Designing a minibinder against a Vibrio cytolysin secretion protein

How does a small protein grip a surface that mixes strand backbone, greasy side chains and charges of both signs? Every polar group it covers gives up water and needs a new partner, while every nonpolar patch needs a matching shape. The site on this Vibrio cytolysin secretion protein, built from strands, loops and helices, poses both demands.

Target sequence: MPNKSTIMIRVLTLLPSLFAGHAFSDIQLLGSGSDISQLVAEHYQQPVRVYDGNLSERDALYINVGSASSQDIDIAKLHVVNGEIVIVDLRLLTNDEDKIEQSQKITGLGSDAPVVITGIYQGDNIINSIVADVRNENGDSIMNSSAELESLNQSLVHALERLNFGGE

Starting binder: MPVYTKEIEVPADILERLADGRPRFLVVEGETADGQPVEKTVPVIPEENPKRIVIKMKSSEPINRVRVILE

The two are predicted to dock like this:
């Protein structure tokens, strides 16, 4: 069933401007962006741009699930299946059951993490749950909660580097 | 929809390596019953010397063969 990527490639003929000048790794927004999509793009000094049907193996797709349409959800799932890098932002979903349901739809494994990222790592398509804090035996956060967004950004960057985004 | 919870205690030797106070990442690796590799990445910036860290994983499937890596 790889015909979907062939069809997506032909829809991608709407992208002649992409391949003519690009040897970069881009973050492409499927729907709305967020603070984290902006911070990650700033870290890599890469443009954040709207998904146009073309995602190269060096690009990352970002989906903000709480604001995404059902069509966007389906598109993200196809890119996950193809082994492309997909950043699934679950933070607009306010309860764990919704996070688990939606992340399962997109990645195949439901997770209550604020963000999930998928891609090929050492030949396997992995599903990585990204969290902002860890708690001690008393349930206390051992992180500075005011730095929660920056910690999430650093964790996403770490995960992207494991997937070889933006690099050689 | 069943939700599975697994609590993973960070091994003491890893906790000792966190005592330098530098920002680190704990990576929990595991797999589903069908062998799908899964990970959980947890940033840790220890402001104190933690005596015990427990990582909670909630998922739609049980996660097996769990191990903790410090990166």
């Amino acid at each position: 069933m790889p015909n979907k990527s062939t069809i997506m490639i032909r829809v991608l003929t709407l992208l002649p401007s992409l391949f003519a000048g690009h040897a970069f790794s881009d973050i492409q927004l499927l729907g709305s962006g967020s603070d984290i999509s902006q911070l990650v793009a700033e870290h890599y000094q890469q443009p954040v741009r709207v998904y146009d049907g073309n995602l190269s193996e060096r690009d990352a797709l970002y989906i903000n699930v709480g604001s995404a349409s059902s069509q966007d959800i389906d598109i993200a799932k196809l890119h996950v299946v193809n082994g492309e890098i997909v950043i699934v932002d679950l933070r607009l979903l306010t309860n764990d059951e919704d996070k688990i349901e939606q992340s399962q739809k997109i990645t195949g494994l439901g997770s209550d993490a604020p963000v999930v990222i998928t891609g090929i790592y050492q030949g396997d398509n992995i599903i990585n749950s990204i969290v902002a804090d860890v708690r001690n035996e008393n349930g206390d956060s051992i992180m500075n909660s005011s730095a929660e967004l920056e910690s999430l950004n650093q964790s996403l960057v770490h995960a992207l580097e494991r997937l070889n985004f933006g690099g050689e | 929809m069943p939700v599975y919870t697994k609590e993973i205690e960070v091994p003491a030797d890893i906790l000792e390596r966190l005592a330098d106070g530098r920002p680190r990442f704990l990576v929990v690796e595991g797999e589903t019953a069908d062998g799908q590799p899964v990970e959980k990445t947890v940033p840790v910036i220890p402001e104190e010397n933690p005596k015990r860290i427990v990582i909670k994983m909630k998922s739609s499937e049980p996660i097996n063969r769990v191990r903790v890596i410090l990166e």

All structures and outcomes here are computed predictions, untested by experiment. Each round makes one or more swaps in the template, meaning the best design so far. Residues numbered up to 71 belong to the binder in what follows, and higher numbers to the target.

In round 1, Q36->E/P43->V/S60->R is predicted to make a far poorer binder than the template. Strand residue 36 loses its hydrogen bond to the N125 backbone and its packing against I127. In the loops, valine only grazes S151, where proline also reached V131, A132, M143 and S155, while arginine gains I100 and Q104. The losses plausibly outweigh the gain, but no single swap can be blamed.

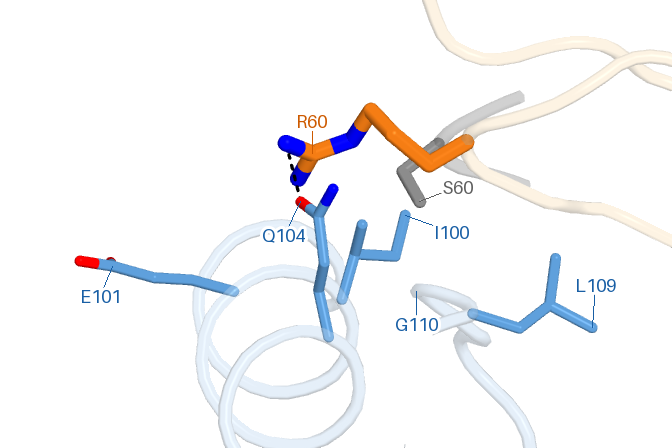
S60->R near target I100, Q104 and G110, with the old side chain gray, the new one orange and target residues blue. In every panel, a dashed line is a polar contact in that particular model; the text goes by what most predictions agree on, which may be fewer bonds.

As far as predicted binding goes, E71->T in round 2 is neutral. This terminal strand residue gives up its salt bridge to R162 but still hydrogen-bonds to H158, suggesting that the bridge is dispensable. The template stays.

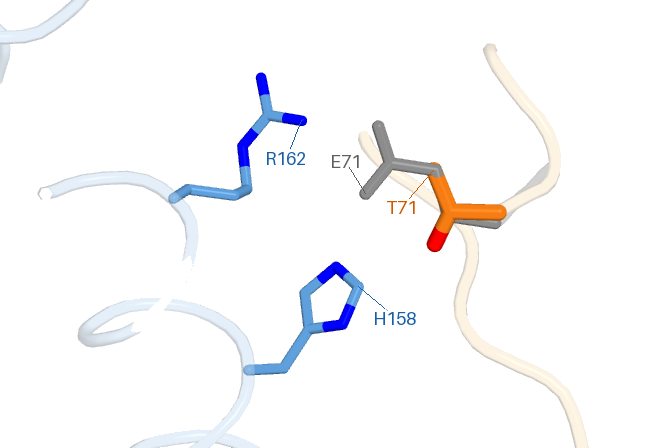
E71->T beside target H158 and R162.

Compared with the template, S59->P in round 3 produces much looser modelled binding. Both side chains only brush the target near L109, yet the binder shifts and K58 loses its salt bridge to D96. Proline lacks an amide hydrogen and restricts the backbone, so it may distort this strand.

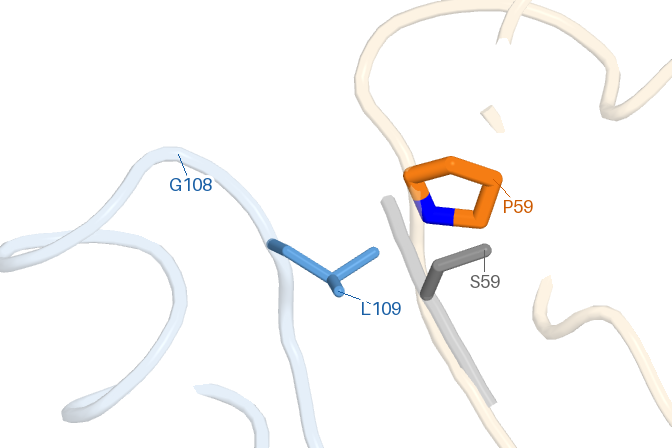
S59->P near target G108 and L109, with the old binder laid onto the new pose.

In round 4, P43->L is predicted to leave binding about unchanged. Leucine lets go of V131, A132 and M143 and leans on helix residues S151 and Q154, its backbone hydrogen-bonding to S155. The trade appears even and is not carried forward.

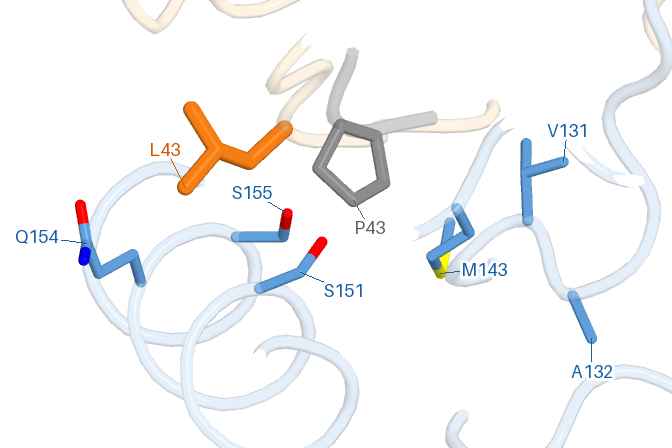
P43->L among target V131, M143, S151, Q154 and S155.

For predicted binding, round 5's M1->Q/T41->M/P43->L is detrimental. At the chain's start, Q1 hydrogen-bonds to Q104 instead of packing against it, and L43 again meets the helix. Strand residue 41 reaches S155, H158 and R162 but loses hydrogen bonds to N128 and V131 as the binder shifts. Since leucine alone was neutral, suspicion falls on the other swaps or the combination.

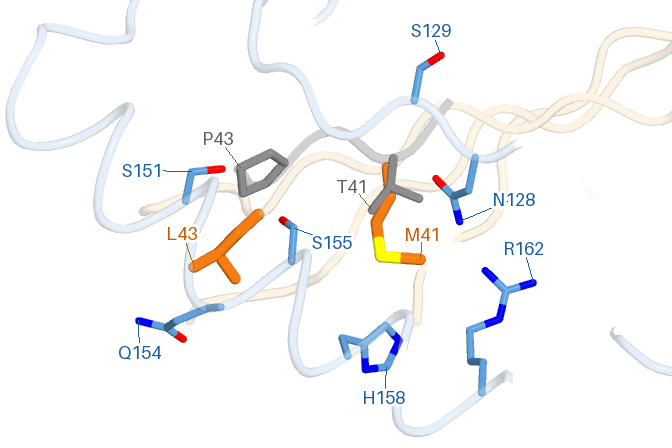
T41->M/P43->L near target N128, S151, S155 and H158.

Round 6 tries P37->W, which produces looser computed binding than the template. Proline rests on D124 and I126 and pairs its strand backbone with I127. Tryptophan loses all of this and merely skims N125 and I127, while neighboring Q36 loses its bond to N125. The large ring probably cannot fit with the strands paired.

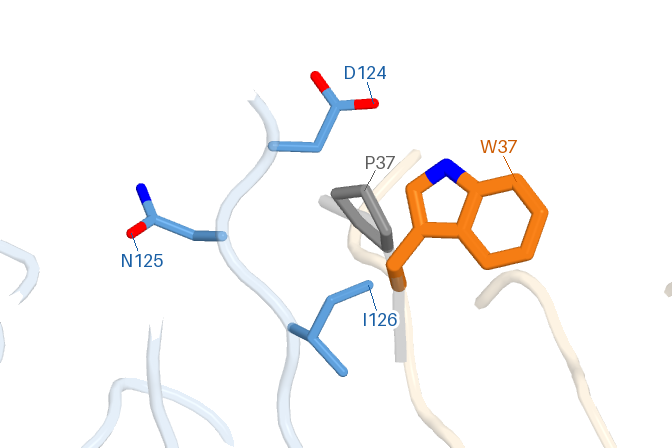
P37->W beside target D124, N125 and I126.

In round 7, P46->E is predicted to make a better binder, which becomes the template. Neither residue holds a steady target contact at this loop position. Elsewhere, K51 gains contact with E137 and K56 pairs its backbone with D133. Removing proline may let the loop settle differently, an indirect benefit.

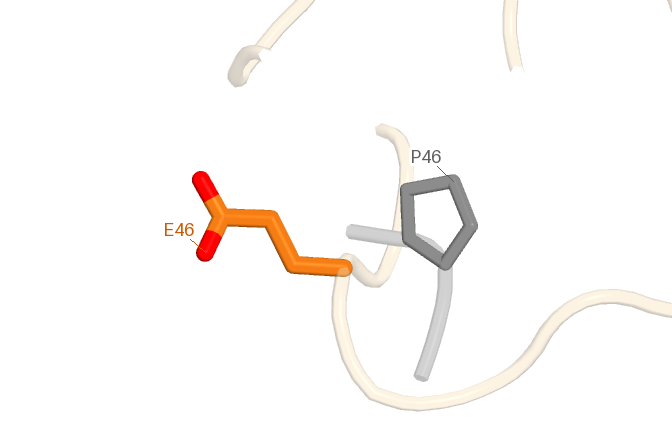
P46->E, with the old binder laid onto the new pose and no target residue close enough to draw.

As far as modelled binding goes, Q36->V/V38->Y/K58->R in round 8 is strongly detrimental. Among these strand positions, valine forfeits the N125 hydrogen bond, tyrosine adds one to S129, and arginine moves its salt bridge from D96 to E97. The binder shifts and M1 leaves the I100 helix, so the new contacts may come at the expense of overall fit.

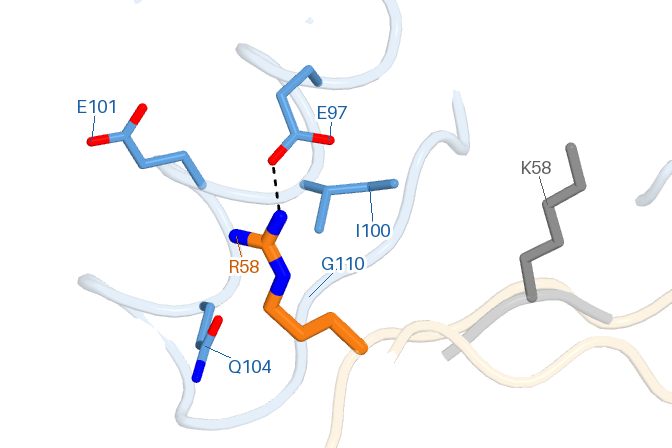
K58->R near target E97, I100, Q104 and G110, with the old binder laid onto the new pose.

Against the template, round 9's R52->K/S60->T/E71->K produces looser predicted binding. Loop residue 52 loses its backbone hydrogen bond to E137, while T60 adds contact with Q104. K71 loses both the H158 hydrogen bond and the R162 salt bridge. A positive charge near that arginine may hurt, though its effect is not isolated.

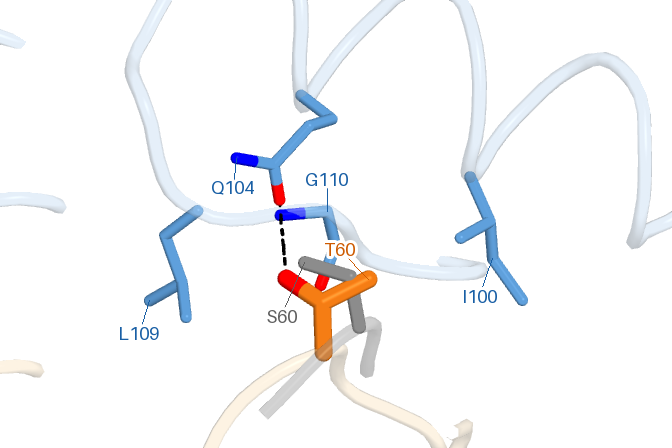
S60->T near target Q104, L109 and G110.

In round 10, P37->L is expected to leave binding about the same, and the template stays. Leucine preserves the packing on D124 and I126 and the backbone bond to I127. Unlike tryptophan, a moderate aliphatic side chain seems to fit.

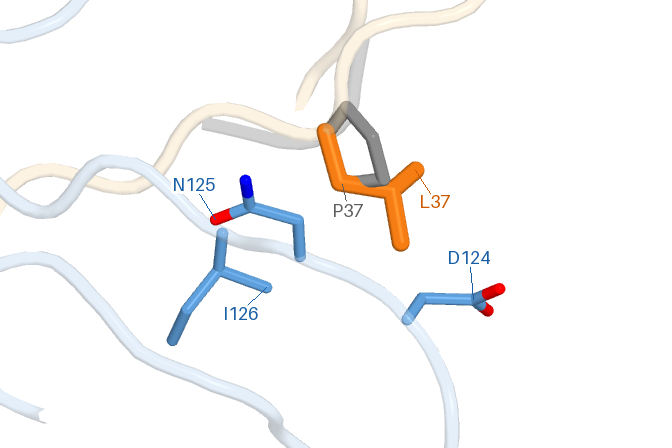
P37->L beside target D124, N125 and I126.

For computed binding, P43->Q/R52->L/E71->D in round 11 is severely detrimental. In the template these positions touch M143 and S151, E137, and H158 and R162, respectively. The variant cannot be placed reliably on the target, so contacts cannot explain the result.

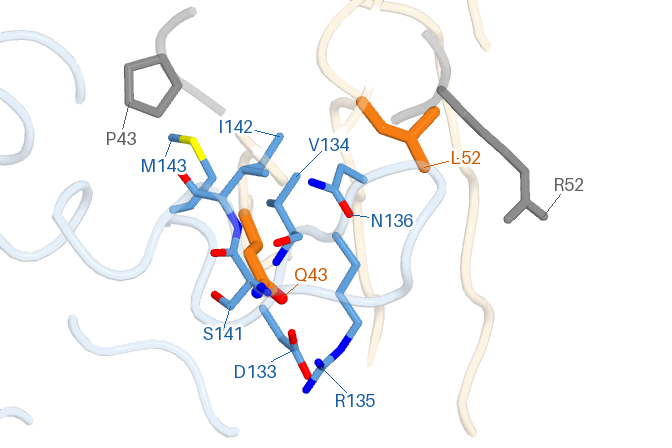
P43->Q/R52->L laid onto the earlier pose, near target V134, R135, I142 and M143.

Compared with the template, T41->Y in round 12 produces far looser predicted binding. Tyrosine keeps the backbone pairing with S129 and V131, packs widely from I130 to the H158 helix and bonds to R162. However, threonine's hydrogen bonds to N128 vanish, as they did with methionine, and M1, Q36 and K51 lose contacts. Extra bulk here seems to disturb the wider interface.

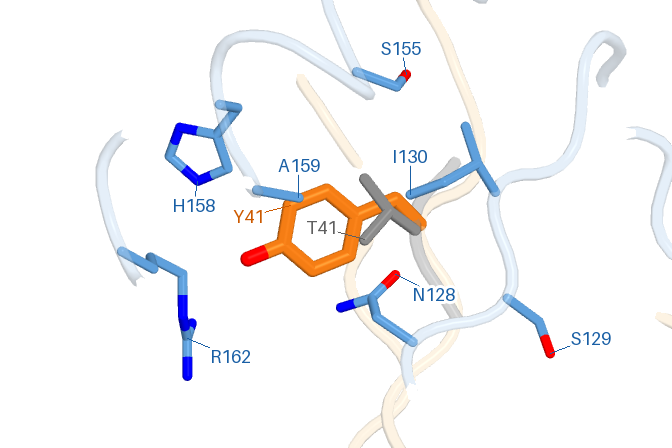
T41->Y among target N128, I130, H158 and R162.

In round 13, E39->D/K40->Y/E61->N is predicted to make a far poorer binder. The swaps shorten the strand residue that meets N128 and R162, put a ring where lysine lay on S129 and V131, and alter a loop contact with L109. No trustworthy bound arrangement emerges, leaving the cause open.

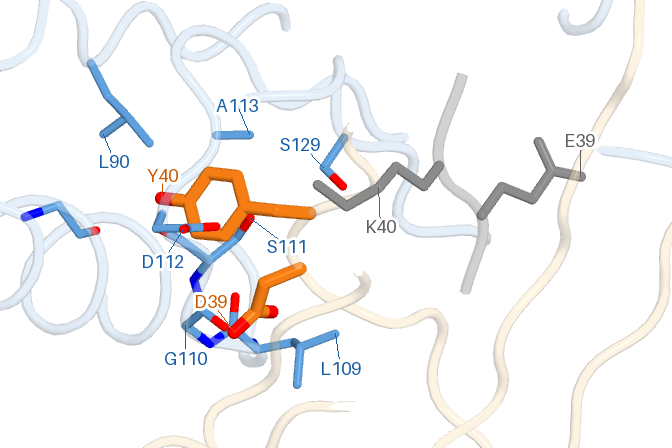
E39->D/K40->Y laid onto the earlier pose, near target L109, D112 and S129.

As far as predicted binding goes, K40->L in round 14 is beneficial, and it joins E46 in the template. Leucine keeps the packing on V131 and drops S129. A nonpolar side chain plausibly covers that valine more cheaply than lysine, whose charge prefers water, so fewer contacts need not mean a worse design.

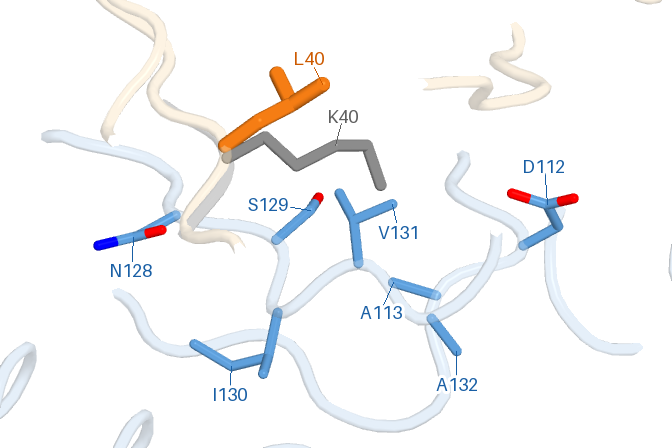
K40->L near target S129, I130 and V131.

Round 15 tries P43->M, which produces much looser modelled binding than the template. A flexible chain replaces the rigid ring that rested on M143 and S151. The binder's placement becomes too uncertain for contacts to say why it fares badly.

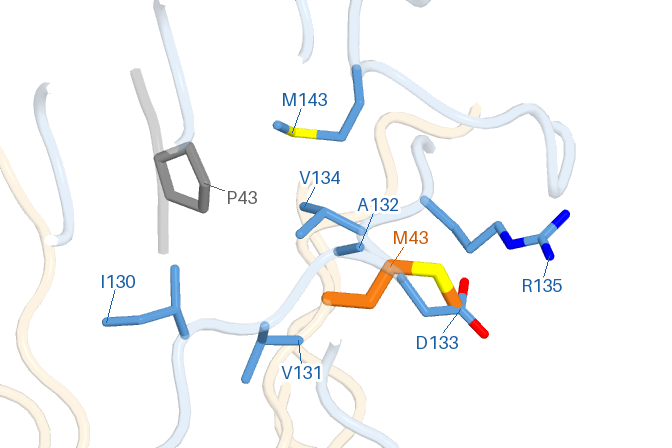
P43->M laid onto the earlier pose, near target V131, A132 and M143.

In round 16, E39->K/P43->M/E61->A is predicted to make a better binder, and all the swaps are kept. K39 retains backbone pairing with I127 and S129 but loses the N128 hydrogen bond and R162 salt bridge. M43 lies against Q154, its backbone bonding to S151 and S155, while A61 nearly releases L109. Methionine alone fared badly on this same template, so K39, A61 or both apparently change its effect. The contacts do not show how.

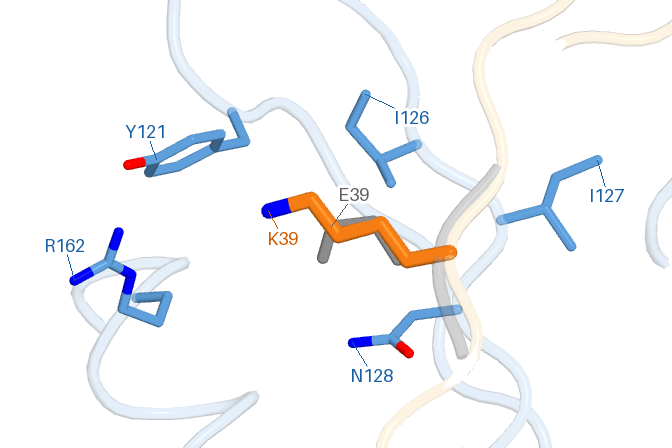
E39->K near target I126, I127, N128 and R162.

This design is the overall best. It carries E39->K/K40->L/P43->M/P46->E/E61->A, has a confidently modelled interface and is predicted to bind far better than the start.

Final binder: MPVYTKEIEVPADILERLADGRPRFLVVEGETADGQPVKLTVMVIEEENPKRIVIKMKSSAPINRVRVILE

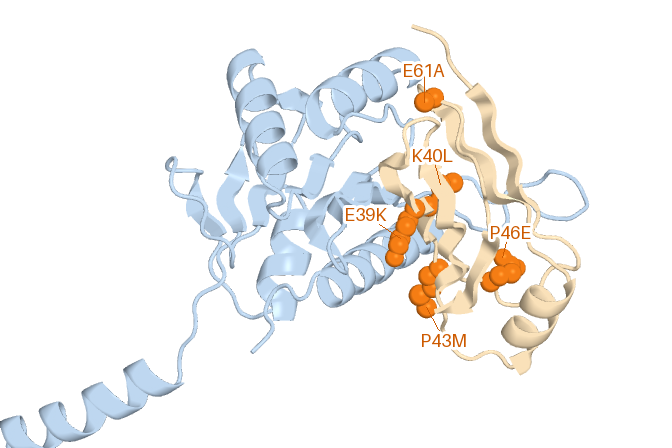
The final complex, with the target pale blue, the binder pale orange and side chains that differ from the start as orange spheres.

The predictions favor a binder whose strand pairs with target I127, S129 and V131 through positions 37, 39 and 41. They prefer proline or leucine at 37, leucine at 40 against V131, and a small hydrogen-bonding threonine at 41 facing N128. Around this core, the best design keeps Q36 bonded to N125, K58 bridged to D96, S60 paired with G110 and F25 against the H158 helix, although their individual worth is untested. Glutamate is favored over proline at 46, and methionine at 43 only in the company of K39 and A61. Individual salt bridges to R162 appear negotiable. The predictions argue against large rings at 37 or 41, proline at 59, and extra contacts bought by disturbing the paired strands.